# Mutational analysis of a minibinder against the B5 domain of phenylalanine–tRNA ligase

The target was the B5 domain of the phenylalanine–tRNA ligase beta subunit from *Brucella abortus* biovar 1.

Target sequence: HTARVIDFPVTEVKRLTGLDVSYEDAFDILKRLGFGVEGDGKTIRATVPSWRGDVEGKADLVEEVMRIHGINRIDP

Starting binder sequence: QRLAKKFLNNMVKLYKKLKKDKKFRRVLSMVLNGEEIDVDVDDVDDEDLRFALRMLKRFPKPLRVFFKSYLSQ

In silico complex, binder last:
């Protein structure tokens, strides 16, 4: 099975979680988690690490970004 | 563990969209009853449904508290 590549519009984070996460933060989060990342300031082309068979689509990337960004924060 | 207000409001949007789905209702019922979720949530094709189910499984206690309050109104 070849590496999975997901085109990830960062606006999906807001759509699914309601959270405002910048492109730069989402990019850095995925990079630190071992994803291959490249992008244009709006959409990240994410290459899924071989050990992450559980990441199949954009919603799974939203979950990864949300988890690291910290949904435990209290929004003022 | 507190969940951000914006995240909780968005879970309501997902609930309104998904409340007729059999798997969503089953998993939400398990959360509301404090039961361990033993349903496979990863083989779901609909990305919005999969995300919602995974959030219910990942944060069962805070979502139980939230949805018990929301649904009692």
């Amino acid at each position: 099975h070849t590496a999975r590549v997901i085109d990830f519009p960062v606006t999906e984070v807001k759509r699914l979680t309601g959270l405002d996460v910048s492109y730069e933060d989402a990019f850095d989060i995925l990079k630190r988690l071992g994803f291959g990342v490249e992008g244009d300031g709006k959409t990240i082309r994410a290459t899924v690490p071989s050990w992450r068979g559980d990441v199949e689509g954009k919603a799974d990337l939203v979950e990864e970004v949300m988890r690291i960004h910290g949904i435990n924060r209290i929004d003022p | 563990q507190r969940l951000a207000k914006k995240f909780l409001n968005n879970m309501v949007k997902l609930y309104k969209k998904l409340k007729k789905d059999k798997k969503f209702r089953r998993v939400l019922s398990m959360v509301l009853n404090g039961e361990e979720i033993d349903v496979d949530v990863d083989d779901v094709d609909d990305e919005d449904l999969r995300f919602a189910l995974r959030m219910l499984k990942r944060f069962p206690k805070p979502l139980r508290v939230f949805f018990k309050s929301y649904l009692s109104q």

All structures and binding outcomes described here were computed, and none was tested by experiment.

## The contact face and its adjoining loop

E47→Q/F51→L in the binder greatly weakened predicted binding. In the starting design, which was the first parent, E47 hydrogen-bonded to the backbone of target K58 and A59, while F51 lay against target L16, T17, V62 and E63. The mutant could not be placed reliably on the target. Loss of either the carboxylate or the aromatic ring may have been responsible.

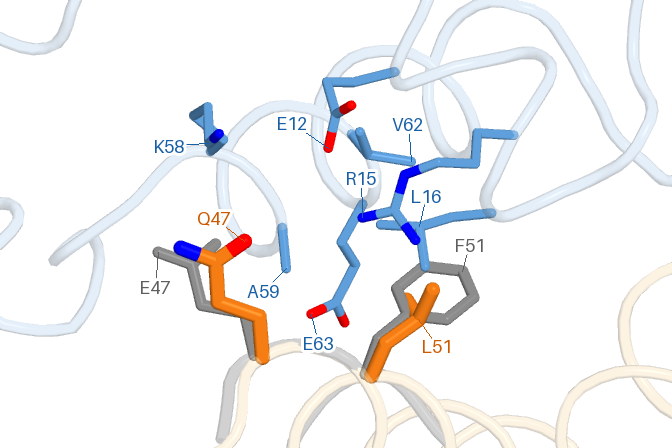
E47→Q/F51→L laid onto the parent's pose, with old side chains in gray, new ones in orange and target residues, including L16, K58, A59 and V62, in blue. Here and below, any dashes link polar atoms that lie close in one sampled model; the discussion ignores those that don't recur across predictions.

In summary, F7→A/D48→E was a large predicted setback. Binder F7 had rested on target T17 and M66, and binder D48 had formed a salt bridge with target R15. No dependable complex emerged. Alanine removed most of a hydrophobic side chain and glutamate lengthened an acidic one, but their effects could not be separated.

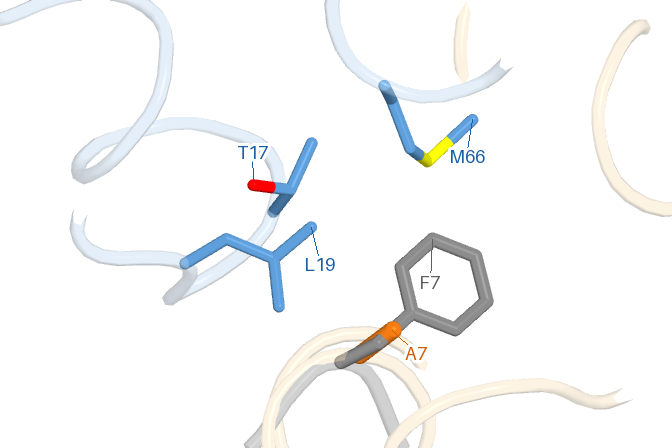
F7→A beside target T17, L19 and M66.

The binder was next given F59→L, and the predicted outcome was a steep decline. F59, in the loop after helix 3, had contacted target I71, whereas the mutant had no well-defined binding mode. Since leucine is also hydrophobic, the size or flat shape of the ring probably mattered.

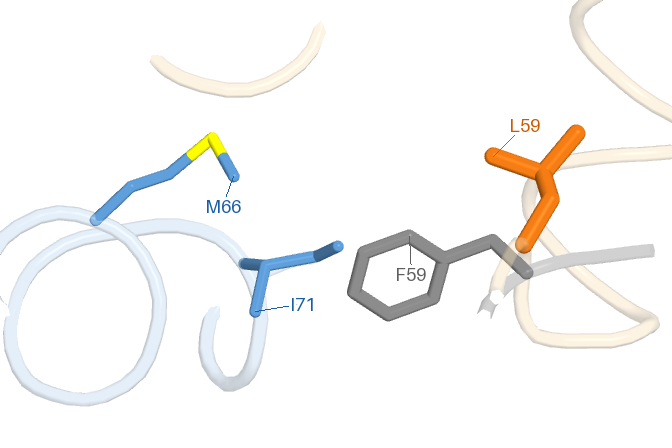
F59→L beside target M66 and I71.

## Helix 4

F66→H merited a look because it severely impaired predicted binding. Binder F66 had made no lasting contact with the target, yet the mutant's placement became uncertain. The contacts did not explain this result.

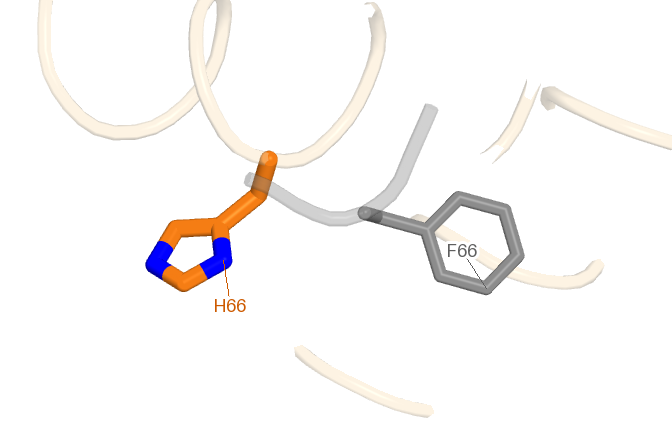
F66→H, with no target residue close enough to be drawn.

S69→R in the binder strengthened predicted binding, and this mutant became the parent. Neither serine nor arginine touched the target consistently, and a backbone hydrogen bond between binder A4 and target I71 was lost. That bond was apparently dispensable, although no new contact accounted for the gain.

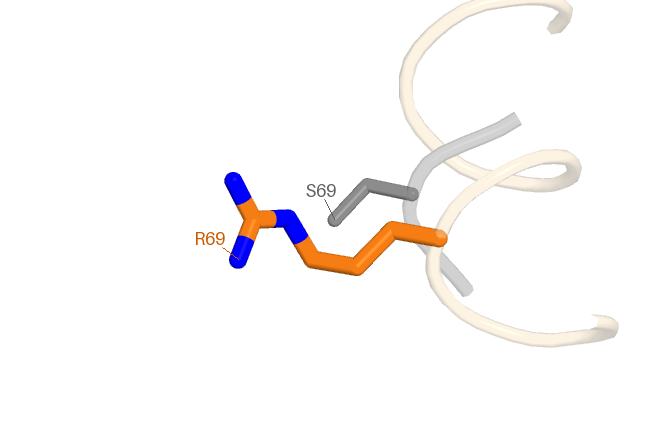
S69→R, with no target residue within drawing range.

## Contacts along helices 1 and 3

K6→Y/N10→D amounted to a major setback in modelled binding. Binder K6 had paired with target D20, while binder N10 had hydrogen-bonded to the backbone of target R15 and L16 and lain against T17 and G18. The mutant found no reliable orientation. Tyrosine lacks lysine's charge, and aspartate cannot donate hydrogen bonds to backbone carbonyls, so either mutation could have contributed.

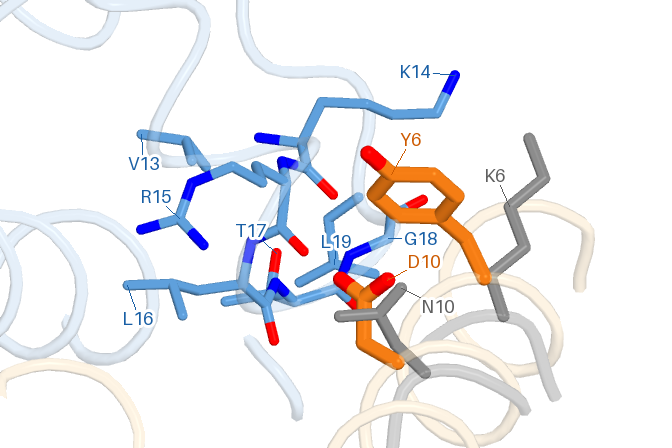
K6→Y/N10→D laid onto the parent's pose, beside target V13 through L19.

When E47→L was introduced, predicted binding declined sharply. The binder's glutamate had sat against target G57, K58 and A59 and hydrogen-bonded to the backbone there, whereas leucine only grazed target E12, R15, L16, K58 and A59. The salt bridge from binder R50 to target D60 also disappeared, although binder A4 regained its bond to target I71. Leucine seemed to give up the polar contacts without supplying firm packing in return.

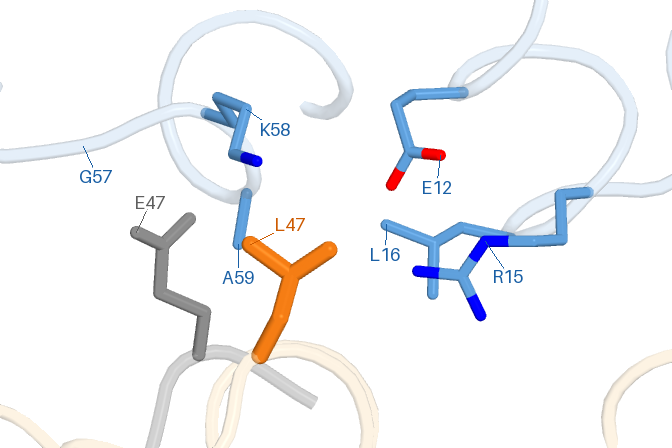
E47→L among target E12, R15, L16, G57, K58 and A59.

F51→K was of interest because it greatly impaired computed binding, leaving no credible bound arrangement. The binder's ring had covered a largely nonpolar patch formed by target L16, T17 and V62, next to E63. Burying a charge there was probably costly, even with an acid nearby. Together with the earlier mutant containing leucine here, this suggested a preference for a broad hydrophobic side chain.

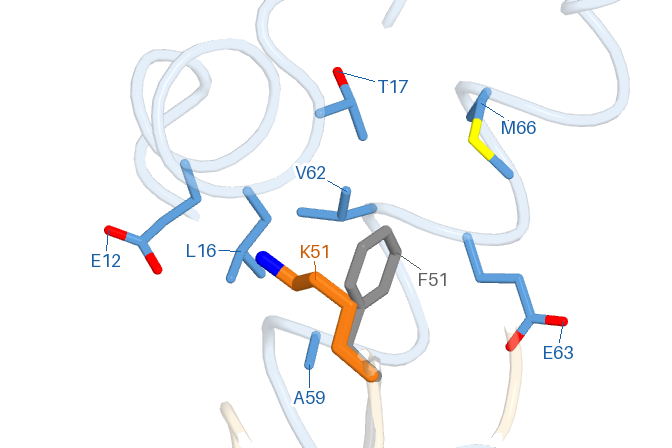
F51→K laid onto the parent's pose, near target L16, T17, V62, E63 and M66.

## The N-terminal loop

Q1→M/A4→I in the binder markedly weakened predicted binding. In the parent, Q1 had no persistent partner and A4 only brushed target L19. With larger hydrophobic residues in this loop, the complex could not be modelled with confidence, and the sparse original contacts did not show why.

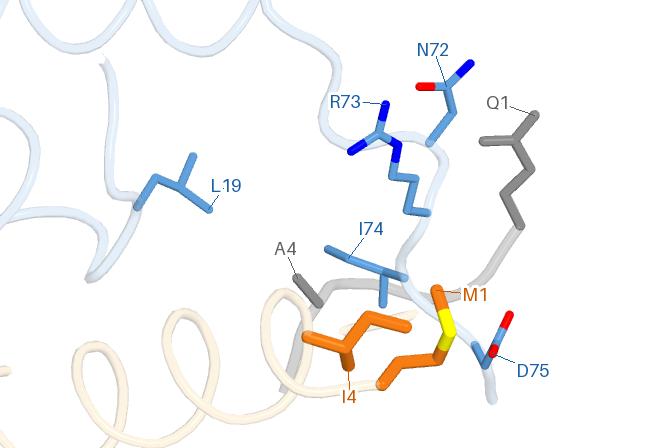
Q1→M/A4→I near target L19 and N72 through D75.

The predicted result for L3→F/R50→Q was a large setback, again without a trustworthy pose. Binder L3 had no stable target contact in this parent, but R50, on helix 3, had formed a salt bridge with target D60. Loss of that charge pair was a plausible cause, though the added bulk at position 3 could not be excluded.

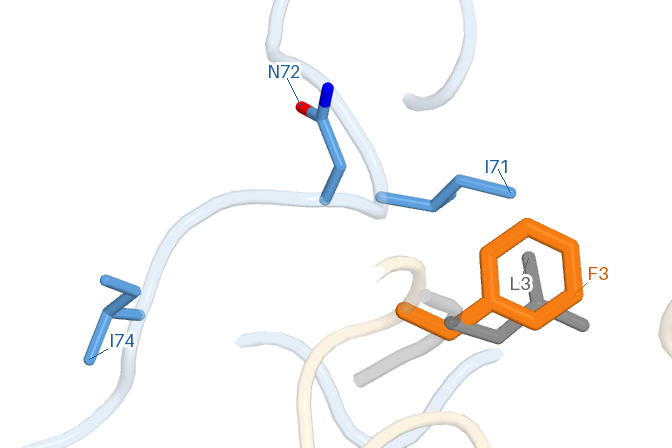
L3→F near target I71, N72 and I74.

A single change, A4→L, was then made, and predicted binding fell steeply. Alanine's light touch on target L19 gave way to no sustained contact, and binder F7 lost its packing against target T17. A larger residue here may have disturbed the start of helix 1, which would also fit the mutant containing isoleucine.

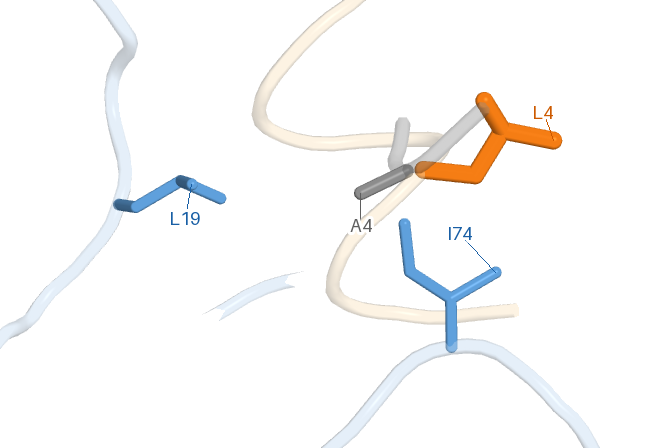
A4→L near target L19 and I74.

## In and around the contact helices

P60→A deserved attention because it improved predicted binding, and it joined S69→R in the parent. Neither residue at this position, at the start of binder helix 4, engaged the target steadily. Replacing proline may have relaxed the backbone next to binder F59, but the contacts themselves offered no explanation.

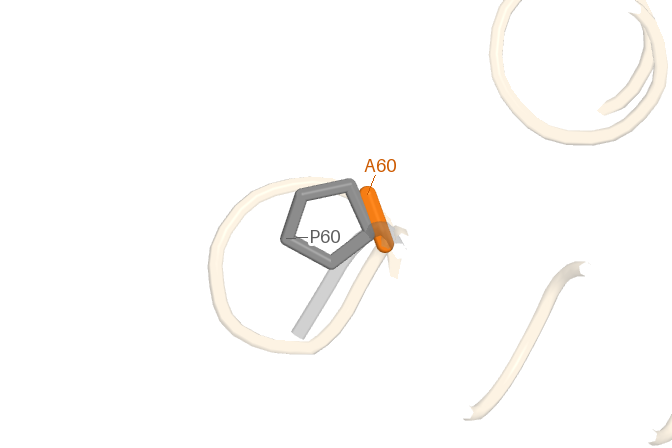
P60→A, with no target residue near enough to appear.

N10→T in the binder strongly weakened modelled binding, and no convincing complex remained. Asparagine had hydrogen-bonded to the backbone of target R15 and L16 while fitting against T17 and G18. The shorter, branched threonine probably could not reach the same groups. Both this mutant and the one containing aspartate were consistent with a need for the amide.

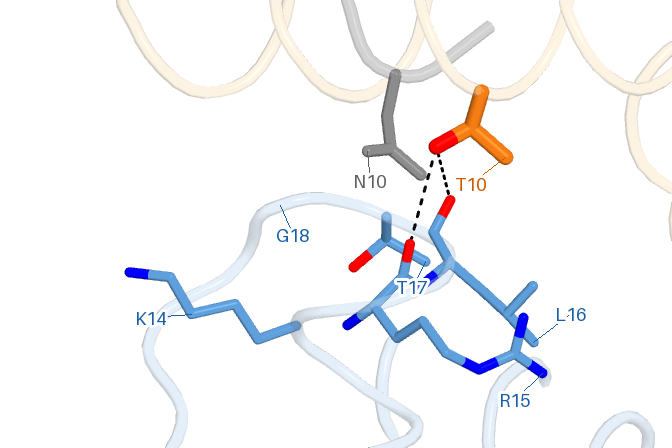
N10→T beside target K14, R15, L16, T17 and G18.

On balance, K20→G was predicted to be neutral, and it was not carried forward. This binder loop position had no regular contact with the target as either lysine or glycine, which may explain its tolerance.

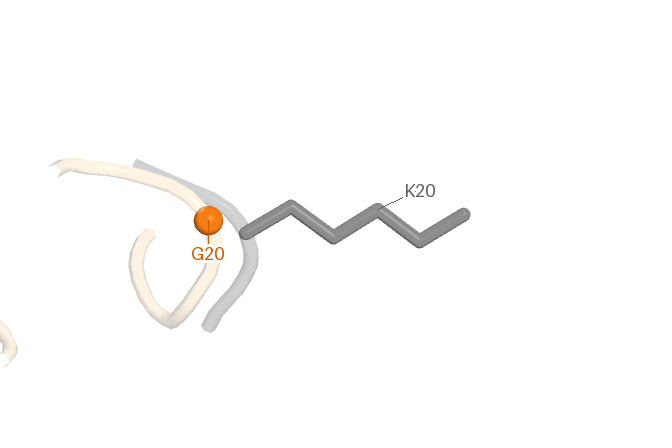
K20→G, with no target residue close enough to be shown.

The binder then received E47→V/F66→H, and the predicted outcome was an improvement, making this mutant the parent. Valine kept the packing on target A59 but gave up glutamate's contact with G57 and its backbone hydrogen bonds. Binder R50 gained a salt bridge to target E56 and packing on A59, while binder F51 lost contact with target E63. Binder H66, like the phenylalanine before it, had no steady target partner.

The compact valine may have let R50 settle against the target in a way that leucine had not. Neither mutation could be credited separately, however: valine was never tested alone, and F66→H alone had been strongly unfavorable in a parent lacking S69→R and P60→A.

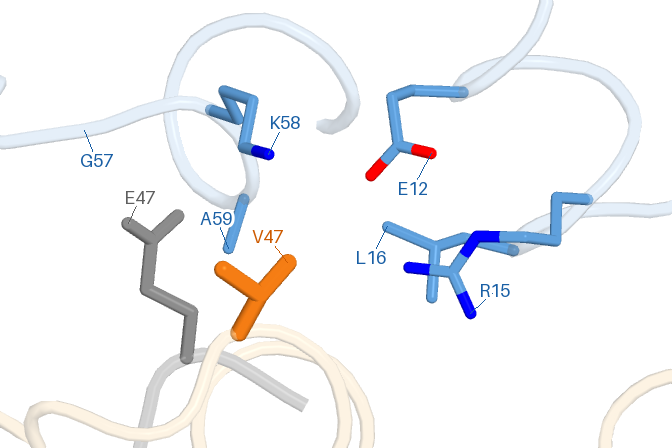
E47→V among target E12, R15, L16, G57, K58 and A59.

L14→V was notable because it severely impaired predicted binding. Binder L14, on helix 1, had only skimmed target L16, yet the mutant could not be positioned with any certainty. So light a contact hardly explained the loss, but valine's shorter reach and lower helix propensity may have unsettled the helix.

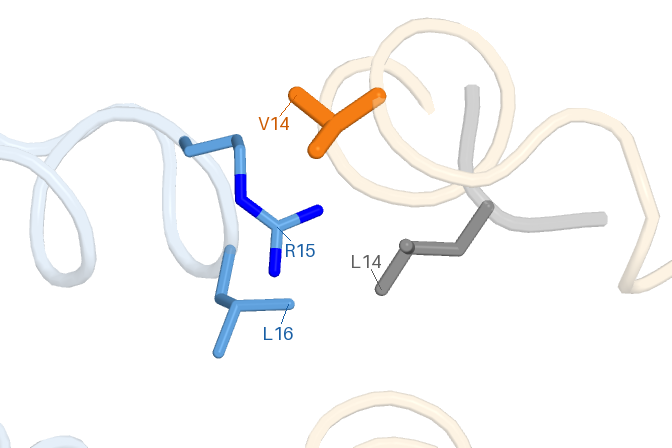
L14→V laid onto the parent's pose, beside target R15 and L16.

## The interface as a whole

The best design carried E47→V/P60→A/F66→H/S69→R. It was predicted to bind far better than the starting design, and its interface was modelled with confidence.

Final binder sequence: QRLAKKFLNNMVKLYKKLKKDKKFRRVLSMVLNGEEIDVDVDDVDDVDLRFALRMLKRFAKPLRVHFKRYLSQ

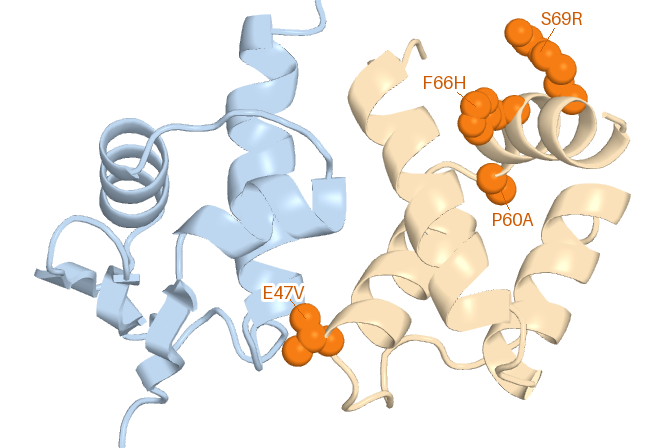
The whole final complex, with the target in pale blue, the binder in pale orange and side chains that differ from the start as orange spheres.

The predictions favored a binder with aromatic side chains over the target's nonpolar surface: F51 on target L16, T17 and V62, F7 on target T17 and M66, and F59 on target M66, supported by binder M55. They also favored asparagine at binder position 10, where it bonded to the target backbone at R15 and L16.

Complementary charges surrounded these contacts. Binder K6 paired with target D20, D48 with target R15, R50 with target E56 and D60, and R54 and R58 with target E63, although none of these binder residues was mutated alone. Binder position 47 accommodated glutamate or, alongside H66, valine against target A59.

The predictions disfavored shrinking the contacting phenylalanines, placing lysine at binder position 51 or leucine at 47, replacing N10, enlarging A4 and shortening L14. They favored keeping the aromatic and charged contacts in place while adjusting positions outside them, as with alanine at 60 and arginine at 69 in binder helix 4.